# Editing a nanobody against ferredoxin CarAc

The target is bacterial ferredoxin CarAc: MTAKVRVIFRAAGGFEHLVETEAGVSLMEAAVLNGVDGIEAVCGGACACATCHVYVGPEWLDALKPPSETEDEMLDCVAERAPHSRLSCQIRLTDLLDGLTLELPKAQS

The starting nanobody, numbered sequentially rather than by an antibody scheme: QLQLVESGGGLVQAGGSMRLSCAASRNTGYDIIGWHRQAPGKQRELVAKIFGTRTSYADSVKGRFTISRDNTKNTVYLQMNSLKVEDTAVYYCAALDSRISEVYWGQGTQVTVSS

Structure prediction before any mutation:
């Protein structure tokens, strides 16, 4: 059995959606499979659209590699880009990320 | 590549203490470092992790194990107190390398707790 990872998605209104999922999936997959509102995933994780935008909790940001050039370009298309903006399809979960906290934007691109 | 080398394992009597070391090939101040263990016939489990100043522990080891870091030596420690026979396992150090978002594992060190 694969390790479980808990992820906290905080909606713009303050509601927290706790997701428990398996290590190895992307953050976008975890959100979609668990019915988290606010992530559309139109391109299915191909990094070709900006519909999986999240804000990474500031305490977690340094644990993640910076966006690739492709991701960085797509992030310029999101509605409200911030320094802690990421595309959730580009973040793969491991059990070391257990407790990862994200904020959802008010609107996708 | 980030390399991790565990040391400090061995045989210890129940109730005893032991400290494991995980030496890294570079500064890991931005990486999440964890200690995992795998007992015979069981799944590998995360027992403790450290990221910056934040630590967390599995319920089975809370109050008995302490994870700490010495950045001048690029080393993370697991202090294990009040050891029980059920703590017998191979202990692995793992790191989420923040530069590339990949997990690196050490080769493991055996801890055997005898009654």
């Amino acid at each position: 059995m694969t390790a479980k990872v808990r992820v906290i998605f905080r909606a713009a209104g303050g509601f927290e959606h706790l997701v428990e999922t398996e290590a190895g999936v992307s953050l976008m997959e975890a959100a979609v499979l668990n019915g988290v509102d606010g992530i559309e995933a139109v391109c299915g994780g191909a990094c070709a659209c900006a519909t999986c935008h999240v804000y990474v909790g500031p305490e977690w940001l340094d644990a993640l590699k910076p966006p690739s050039e492709t991701e960085d370009e797509m992030l310029d298309c999101v509605a409200e880009r911030a320094p802690h903006s990421r595309l959730s399809c580009q973040i793969r979960l491991t059990d070391l990320l257990d407790g990862l906290t994200l904020e959802l934007p008010k609107a996708q691109s | 590549q980030l390399q991790l080398v565990e040391s400090g394992g061995g045989l210890v009597q129940a109730g005893g203490s032991m400290r494991l070391s995980c030496a890294a090939s570079r500064n890991t101040g931005y990486d999440i470092i964890g200690w995992h263990r795998q007992a015979p016939g069981k799944q590998r489990e995360l027992v403790a992790k450290i990221f910056g100043t934040r630590t967390s522990y599995a319920d089975s080891v809370k109050g008995r194990f302490t994870i700490s870091r010495d950045n001048t030596k690029n080393t993370v420690y697991l202090q294990m107190n009040s050891l029980k026979v059920e703590d017998t396992a191979v202990y692995y150090c793992a790191a989420l390398d923040s530069r590339i978002s990949e997990v690196y594992w050490g080769q493991g060190t055996q801890v055997t707790v005898s009654s």

Every structure and outcome here is a computed prediction, not an experimental measurement.

## I33F and S101T

After I33F and S101T, the binder is predicted to bind far more loosely than the starting design, our reference. Ile33 in CDR1 only grazes target Leu96, while Ser101 in CDR3 rests against target Lys65 and hydrogen-bonds to its backbone. The mutant cannot be placed reliably. Both edits add bulk, and either could be responsible.

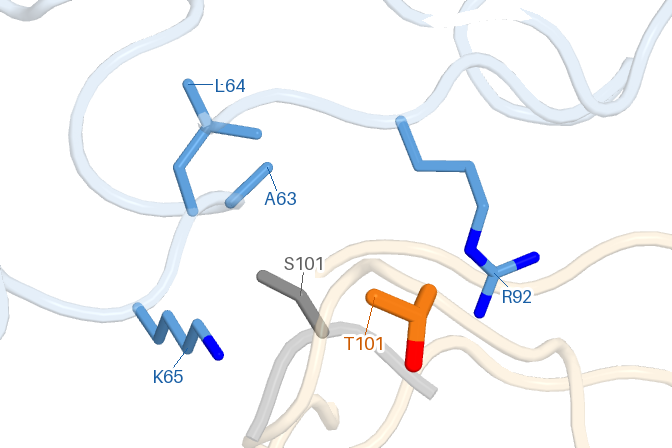
S101T laid onto the reference pose near target Lys65, with the old side chain gray, the new one orange and target residues blue. Dashes in these pictures mark polar contacts in a single prediction; the text goes by what most predictions agree on, which may be fewer bonds.

## S101D

Relative to the reference, S101D is predicted to bind worse. Asp101 still lies against target Lys65 but loses the hydrogen bond to its backbone. Binder Ser98 picks up contacts with target Asp62 and Leu64, which apparently cannot offset a larger, charged side chain at 101.

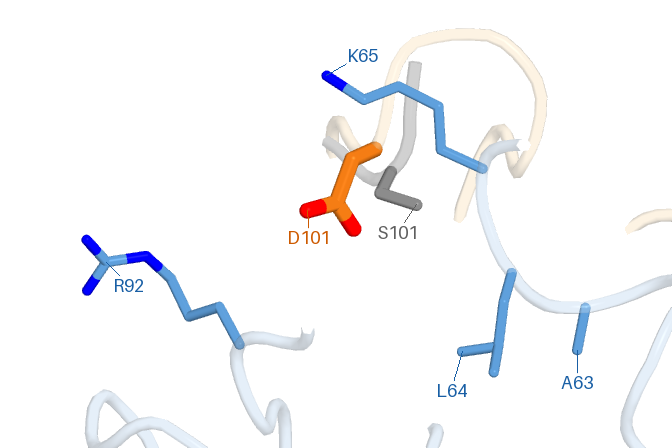
S101D beside target Ala63, Leu64, Lys65 and Arg92.

## S98E

The model says S98E greatly weakens the interface. Ser98 in CDR3 sits against target Ala63 and makes a main-chain hydrogen bond with the backbone of target Lys65. With glutamate, no dependable binding mode emerges. So close an approach may leave little room for a long acidic side chain.

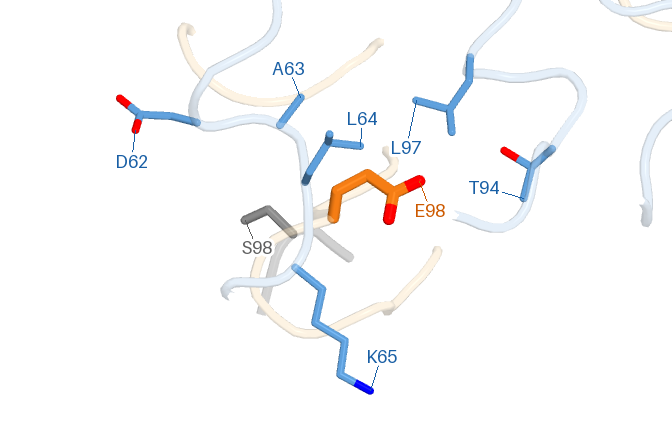
S98E near target Asp62, Ala63 and Lys65.

## E102R

E102R is flagged for a possible large loss of predicted affinity. Glu102 in CDR3 lies just within reach of target Arg92, and the mutant has no convincing placement. Reversing the charge plausibly turns attraction into repulsion.

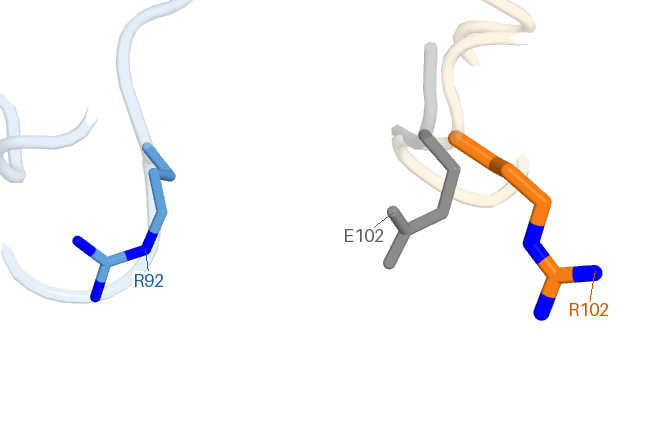
E102R beside target Arg92.

## R54S

Consider R54S: predicted affinity is about that of the reference. Arg54 in CDR2 leans on target Glu59, whereas serine makes no lasting contact, so that packing seems to contribute little. The starting design remains the reference.

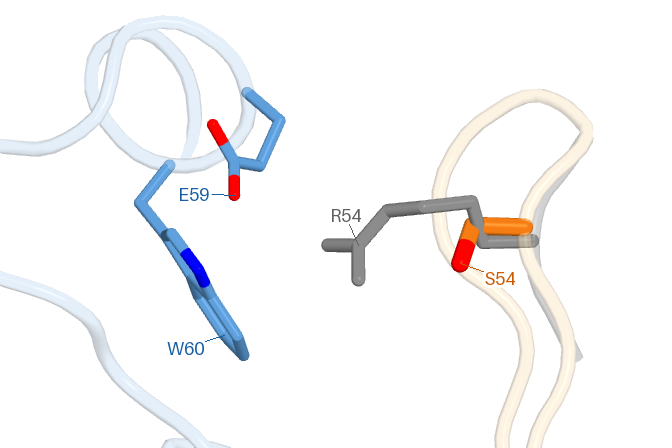
R54S near target Glu59 and Trp60.

## S101G

After S101G, the binder is predicted to bind tighter, and this mutant becomes the reference. Glycine gives up the hydrogen bond to target Lys65 and only brushes that residue, while binder Lys49 gains packing against target Leu96. The hydrogen bond is therefore dispensable. Less bulk or a freer backbone may let the binder settle better.

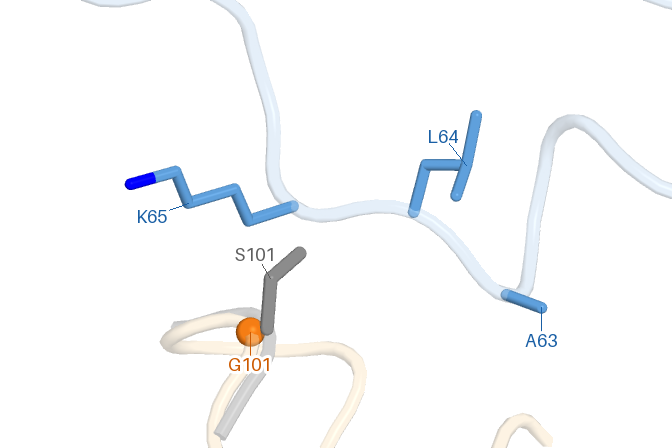
S101G beside target Ala63, Leu64 and Lys65.

## G101R

Against the new reference, G101R is expected to bind far worse. Where glycine skims target Lys65, arginine leaves the complex poorly defined. A long cation near target Lys65 and Arg92 could bring both crowding and repulsion.

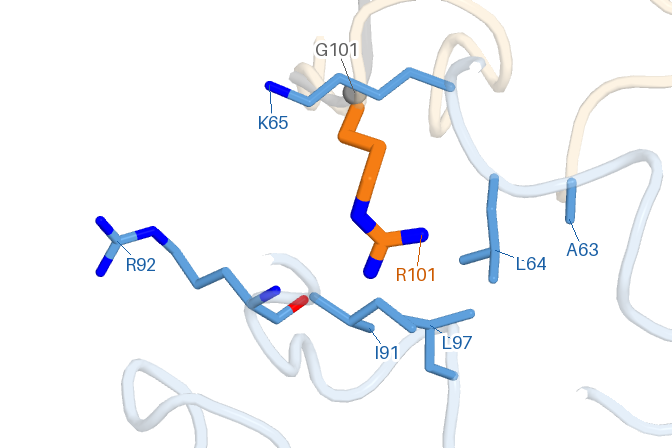
G101R laid onto the reference pose near target Lys65 and Arg92.

## Y30G

The model has Y30G strengthening the interface, and the edit is carried forward. Tyr30 in CDR1 lies against target Asp62, which glycine hardly reaches. Elsewhere, binder Glu102 gains a salt bridge with target Arg92. Removing the ring may allow a small shift that brings those charges together.

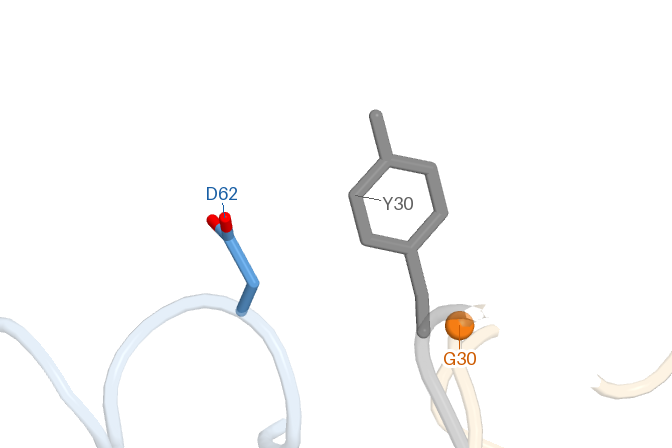
Y30G beside target Asp62.

## I32W and E102Y

The flag on I32W with E102Y is a possible steep drop in computed affinity. Ile32 in CDR1 nestles among target Trp60, Ala63 and Leu96, and binder Glu102 pairs with target Arg92. The mutant finds no trustworthy pose. Tryptophan may overfill the hydrophobic patch, and tyrosine cannot keep the salt bridge, but the effects cannot be separated.

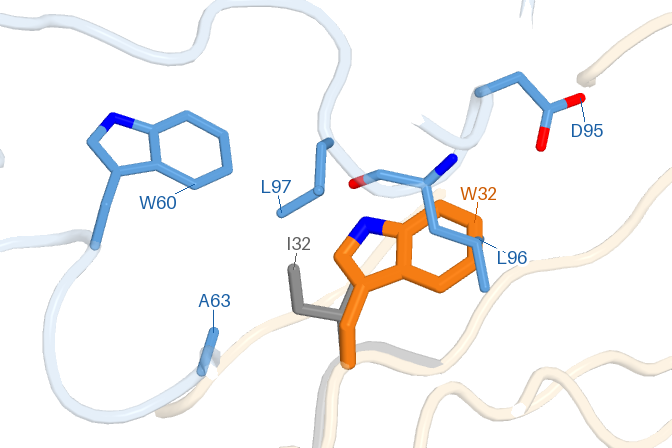
I32W laid onto the reference pose among target Trp60, Ala63 and Leu96.

## I32L and G101T

Take I32L with G101T: expected affinity falls far below the reference. Binder Ile32 covers the hydrophobic patch and Gly101 skirts target Lys65 and Arg92, but the mutant's placement is uncertain. Leucine changes the branching, and threonine restores bulk at 101. The latter fits the trend at that position, though neither edit is isolated.

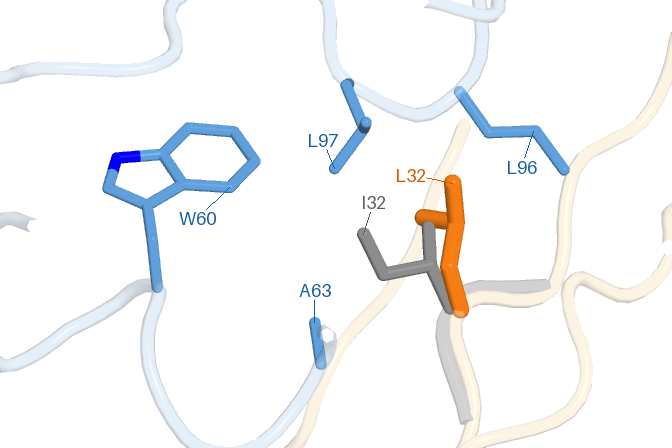
I32L laid onto the reference pose near target Trp60, Ala63, Leu96 and Leu97.

## K49A and R99Q

After K49A and R99Q, predicted binding is much looser. Lys49 in CDR2 hydrogen-bonds to the backbone of target Leu96 and Asp98, while Arg99 in CDR3 only grazes target Lys65 and Pro66. The mutant does not dock convincingly. Losing the lysine's amino group is the more obvious suspect, but R99Q may contribute.

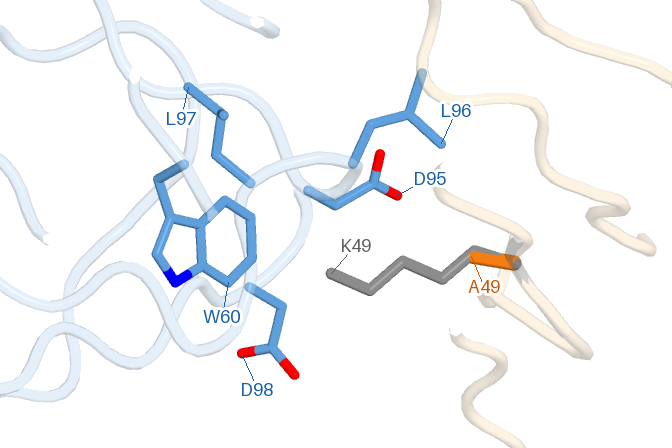
K49A laid onto the reference pose near target Leu96 and Asp98.

## G29A

Relative to the reference, G29A is expected to bind about the same, and it is not kept. Neither residue at this CDR1 position makes a persistent target contact, so the methyl group seems simply tolerated.

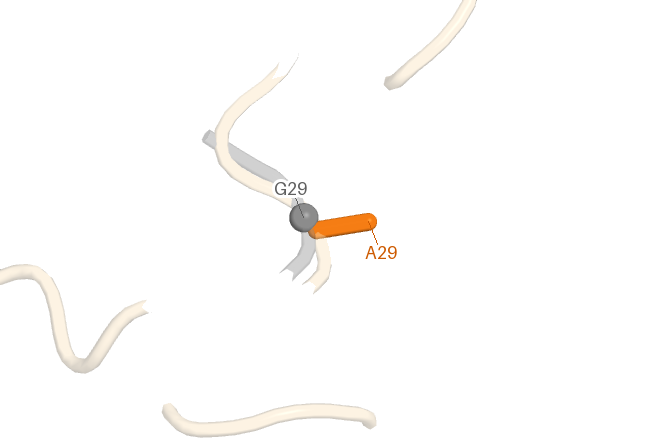
G29A, with no target residue close enough to be drawn.

## L96S and I100L

According to the model, L96S with I100L severely weakens the interface. The binder's Leu96, in CDR3, meets the target's Leu96 and Leu97, whereas binder Ile100 only brushes target Lys65. No reliable pose remains. A small polar residue in a hydrophobic contact is the likelier cause, although the pair cannot establish that.

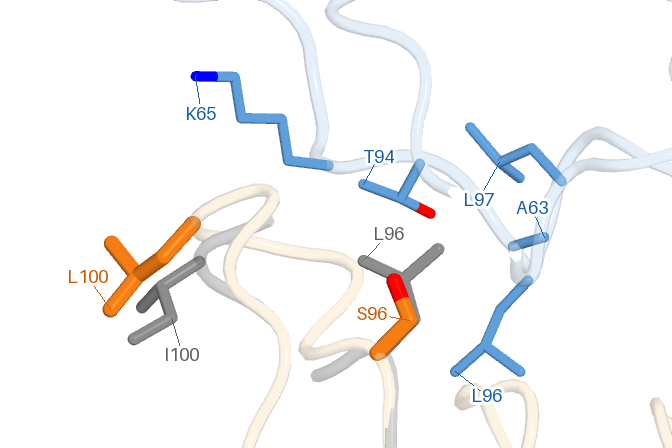
L96S and I100L near target Lys65, Leu96 and Leu97.

## F51H and G52R

F51H with G52R is flagged as a possible gain in predicted affinity, and both edits join the reference. In CDR2, Phe51 rests on target Asp62 and Ala63, and Gly52 has no stable contact. His51 keeps the Ala63 packing and hydrogen-bonds to target Asp62 and the backbone of target Glu59, while Arg52 forms a salt bridge with Asp62. Donors and positive charge appear to suit this acidic helix, but neither edit can take sole credit.

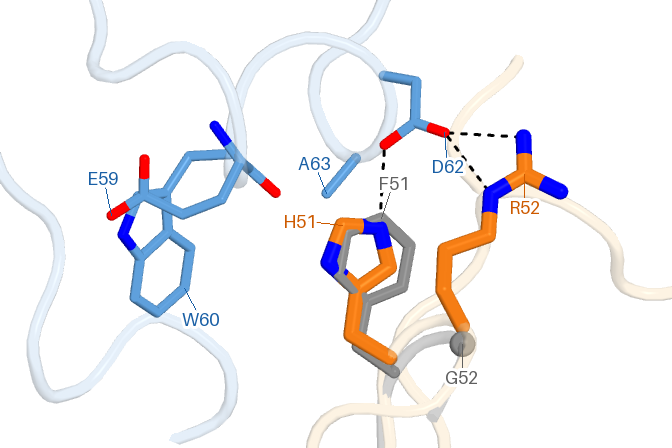
F51H and G52R beside target Glu59, Asp62 and Ala63.

## I100T

Consider I100T: modelled affinity is essentially unchanged, and Ile100 stays. Both side chains make only glancing contact with target Lys65. Binder Ser98 loses its main-chain hydrogen bond to that lysine at no evident cost.

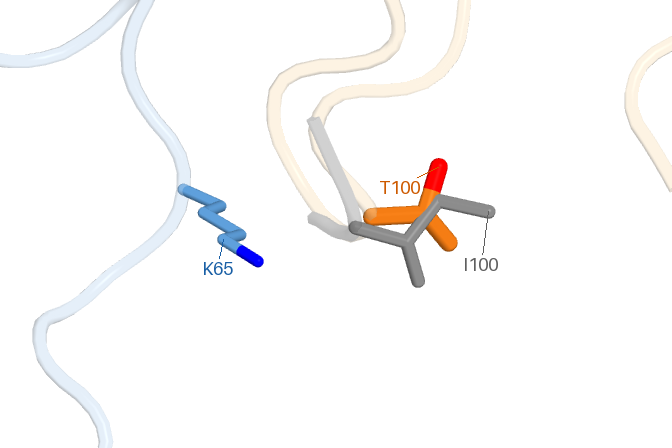
I100T beside target Lys65.

## A94S

After A94S, the binder is predicted to bind much as before, so the reference stands. At the base of CDR3, alanine and serine alike scarcely reach target Leu96. Framework His36 gains packing against target Asp95, without apparent benefit.

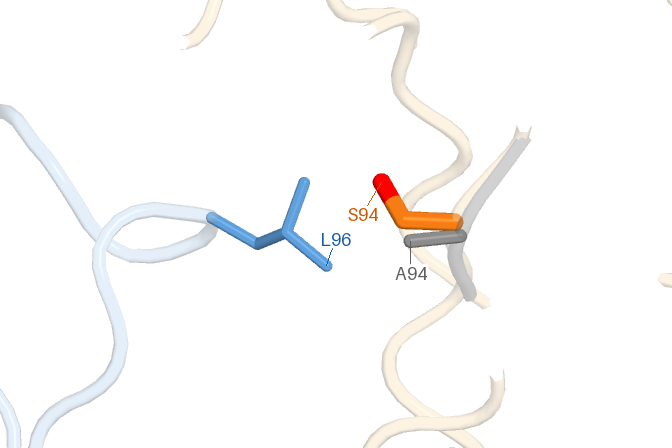
A94S near target Leu96.

## S98Y

Compared with the reference, S98Y is expected to bind worse. Tyr98 keeps serine's contacts with target Ala63 and Lys65, but binder His51 loses its hydrogen bonds to target Glu59 and Asp62. The ring may disturb how CDR2 meets the helix, again suggesting limited room at 98.

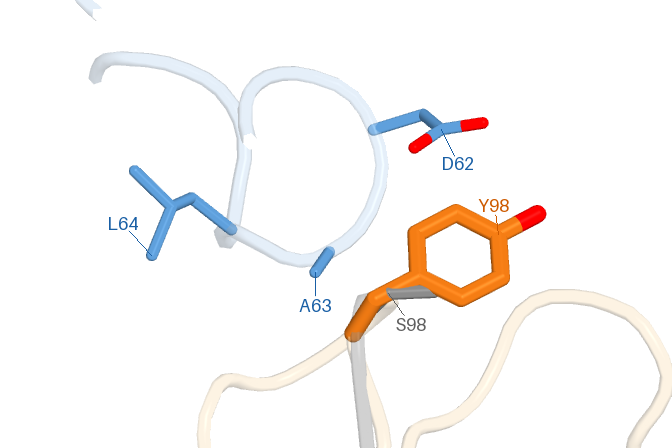
S98Y beside target Asp62, Ala63 and Leu64.

## The resulting design

The best design carries Y30G, F51H, G52R and S101G. It is predicted to bind far better than the start, with a confidently modelled interface.

Its sequence: QLQLVESGGGLVQAGGSMRLSCAASRNTGGDIIGWHRQAPGKQRELVAKIHRTRTSYADSVKGRFTISRDNTKNTVYLQMNSLKVEDTAVYYCAALDSRIGEVYWGQGTQVTVSS

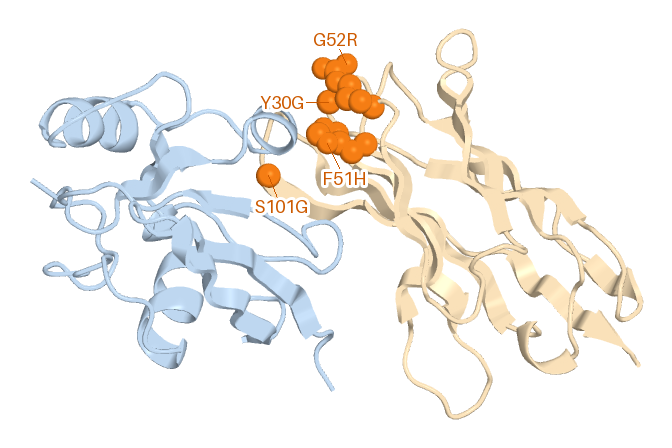
The final complex, with the target pale blue, the binder pale orange and side chains that differ from the start as orange spheres.

## What this target wants

The predictions favor aliphatic side chains on the target's hydrophobic patch. Binder Ile32 covers target Trp60, Ala63 and Leu96, binder Leu96 meets target Leu96 and Leu97, and binder Val103 lies against target Thr94. Alongside, binder His36 hydrogen-bonds to target Asp95, and binder Lys49 to the adjoining backbone. Positions 32, 49 and 96 change only in paired edits, and 36 and 103 are untested, so their individual importance is inferred.

At the acidic helix, the predictions favor binder His51 and Arg52 together, supplying hydrogen bonds and positive charge. They also favor small binder residues around the site: glycine at 30 and 101, and serine at 98. The single edits at 29, 54, 94 and 100 make little predicted difference.

The clearest things to avoid are bulky or charged side chains at binder positions 98 and 101, and arginine at 102 opposite target Arg92, although the Glu102 salt bridge is not among the final model's main contacts.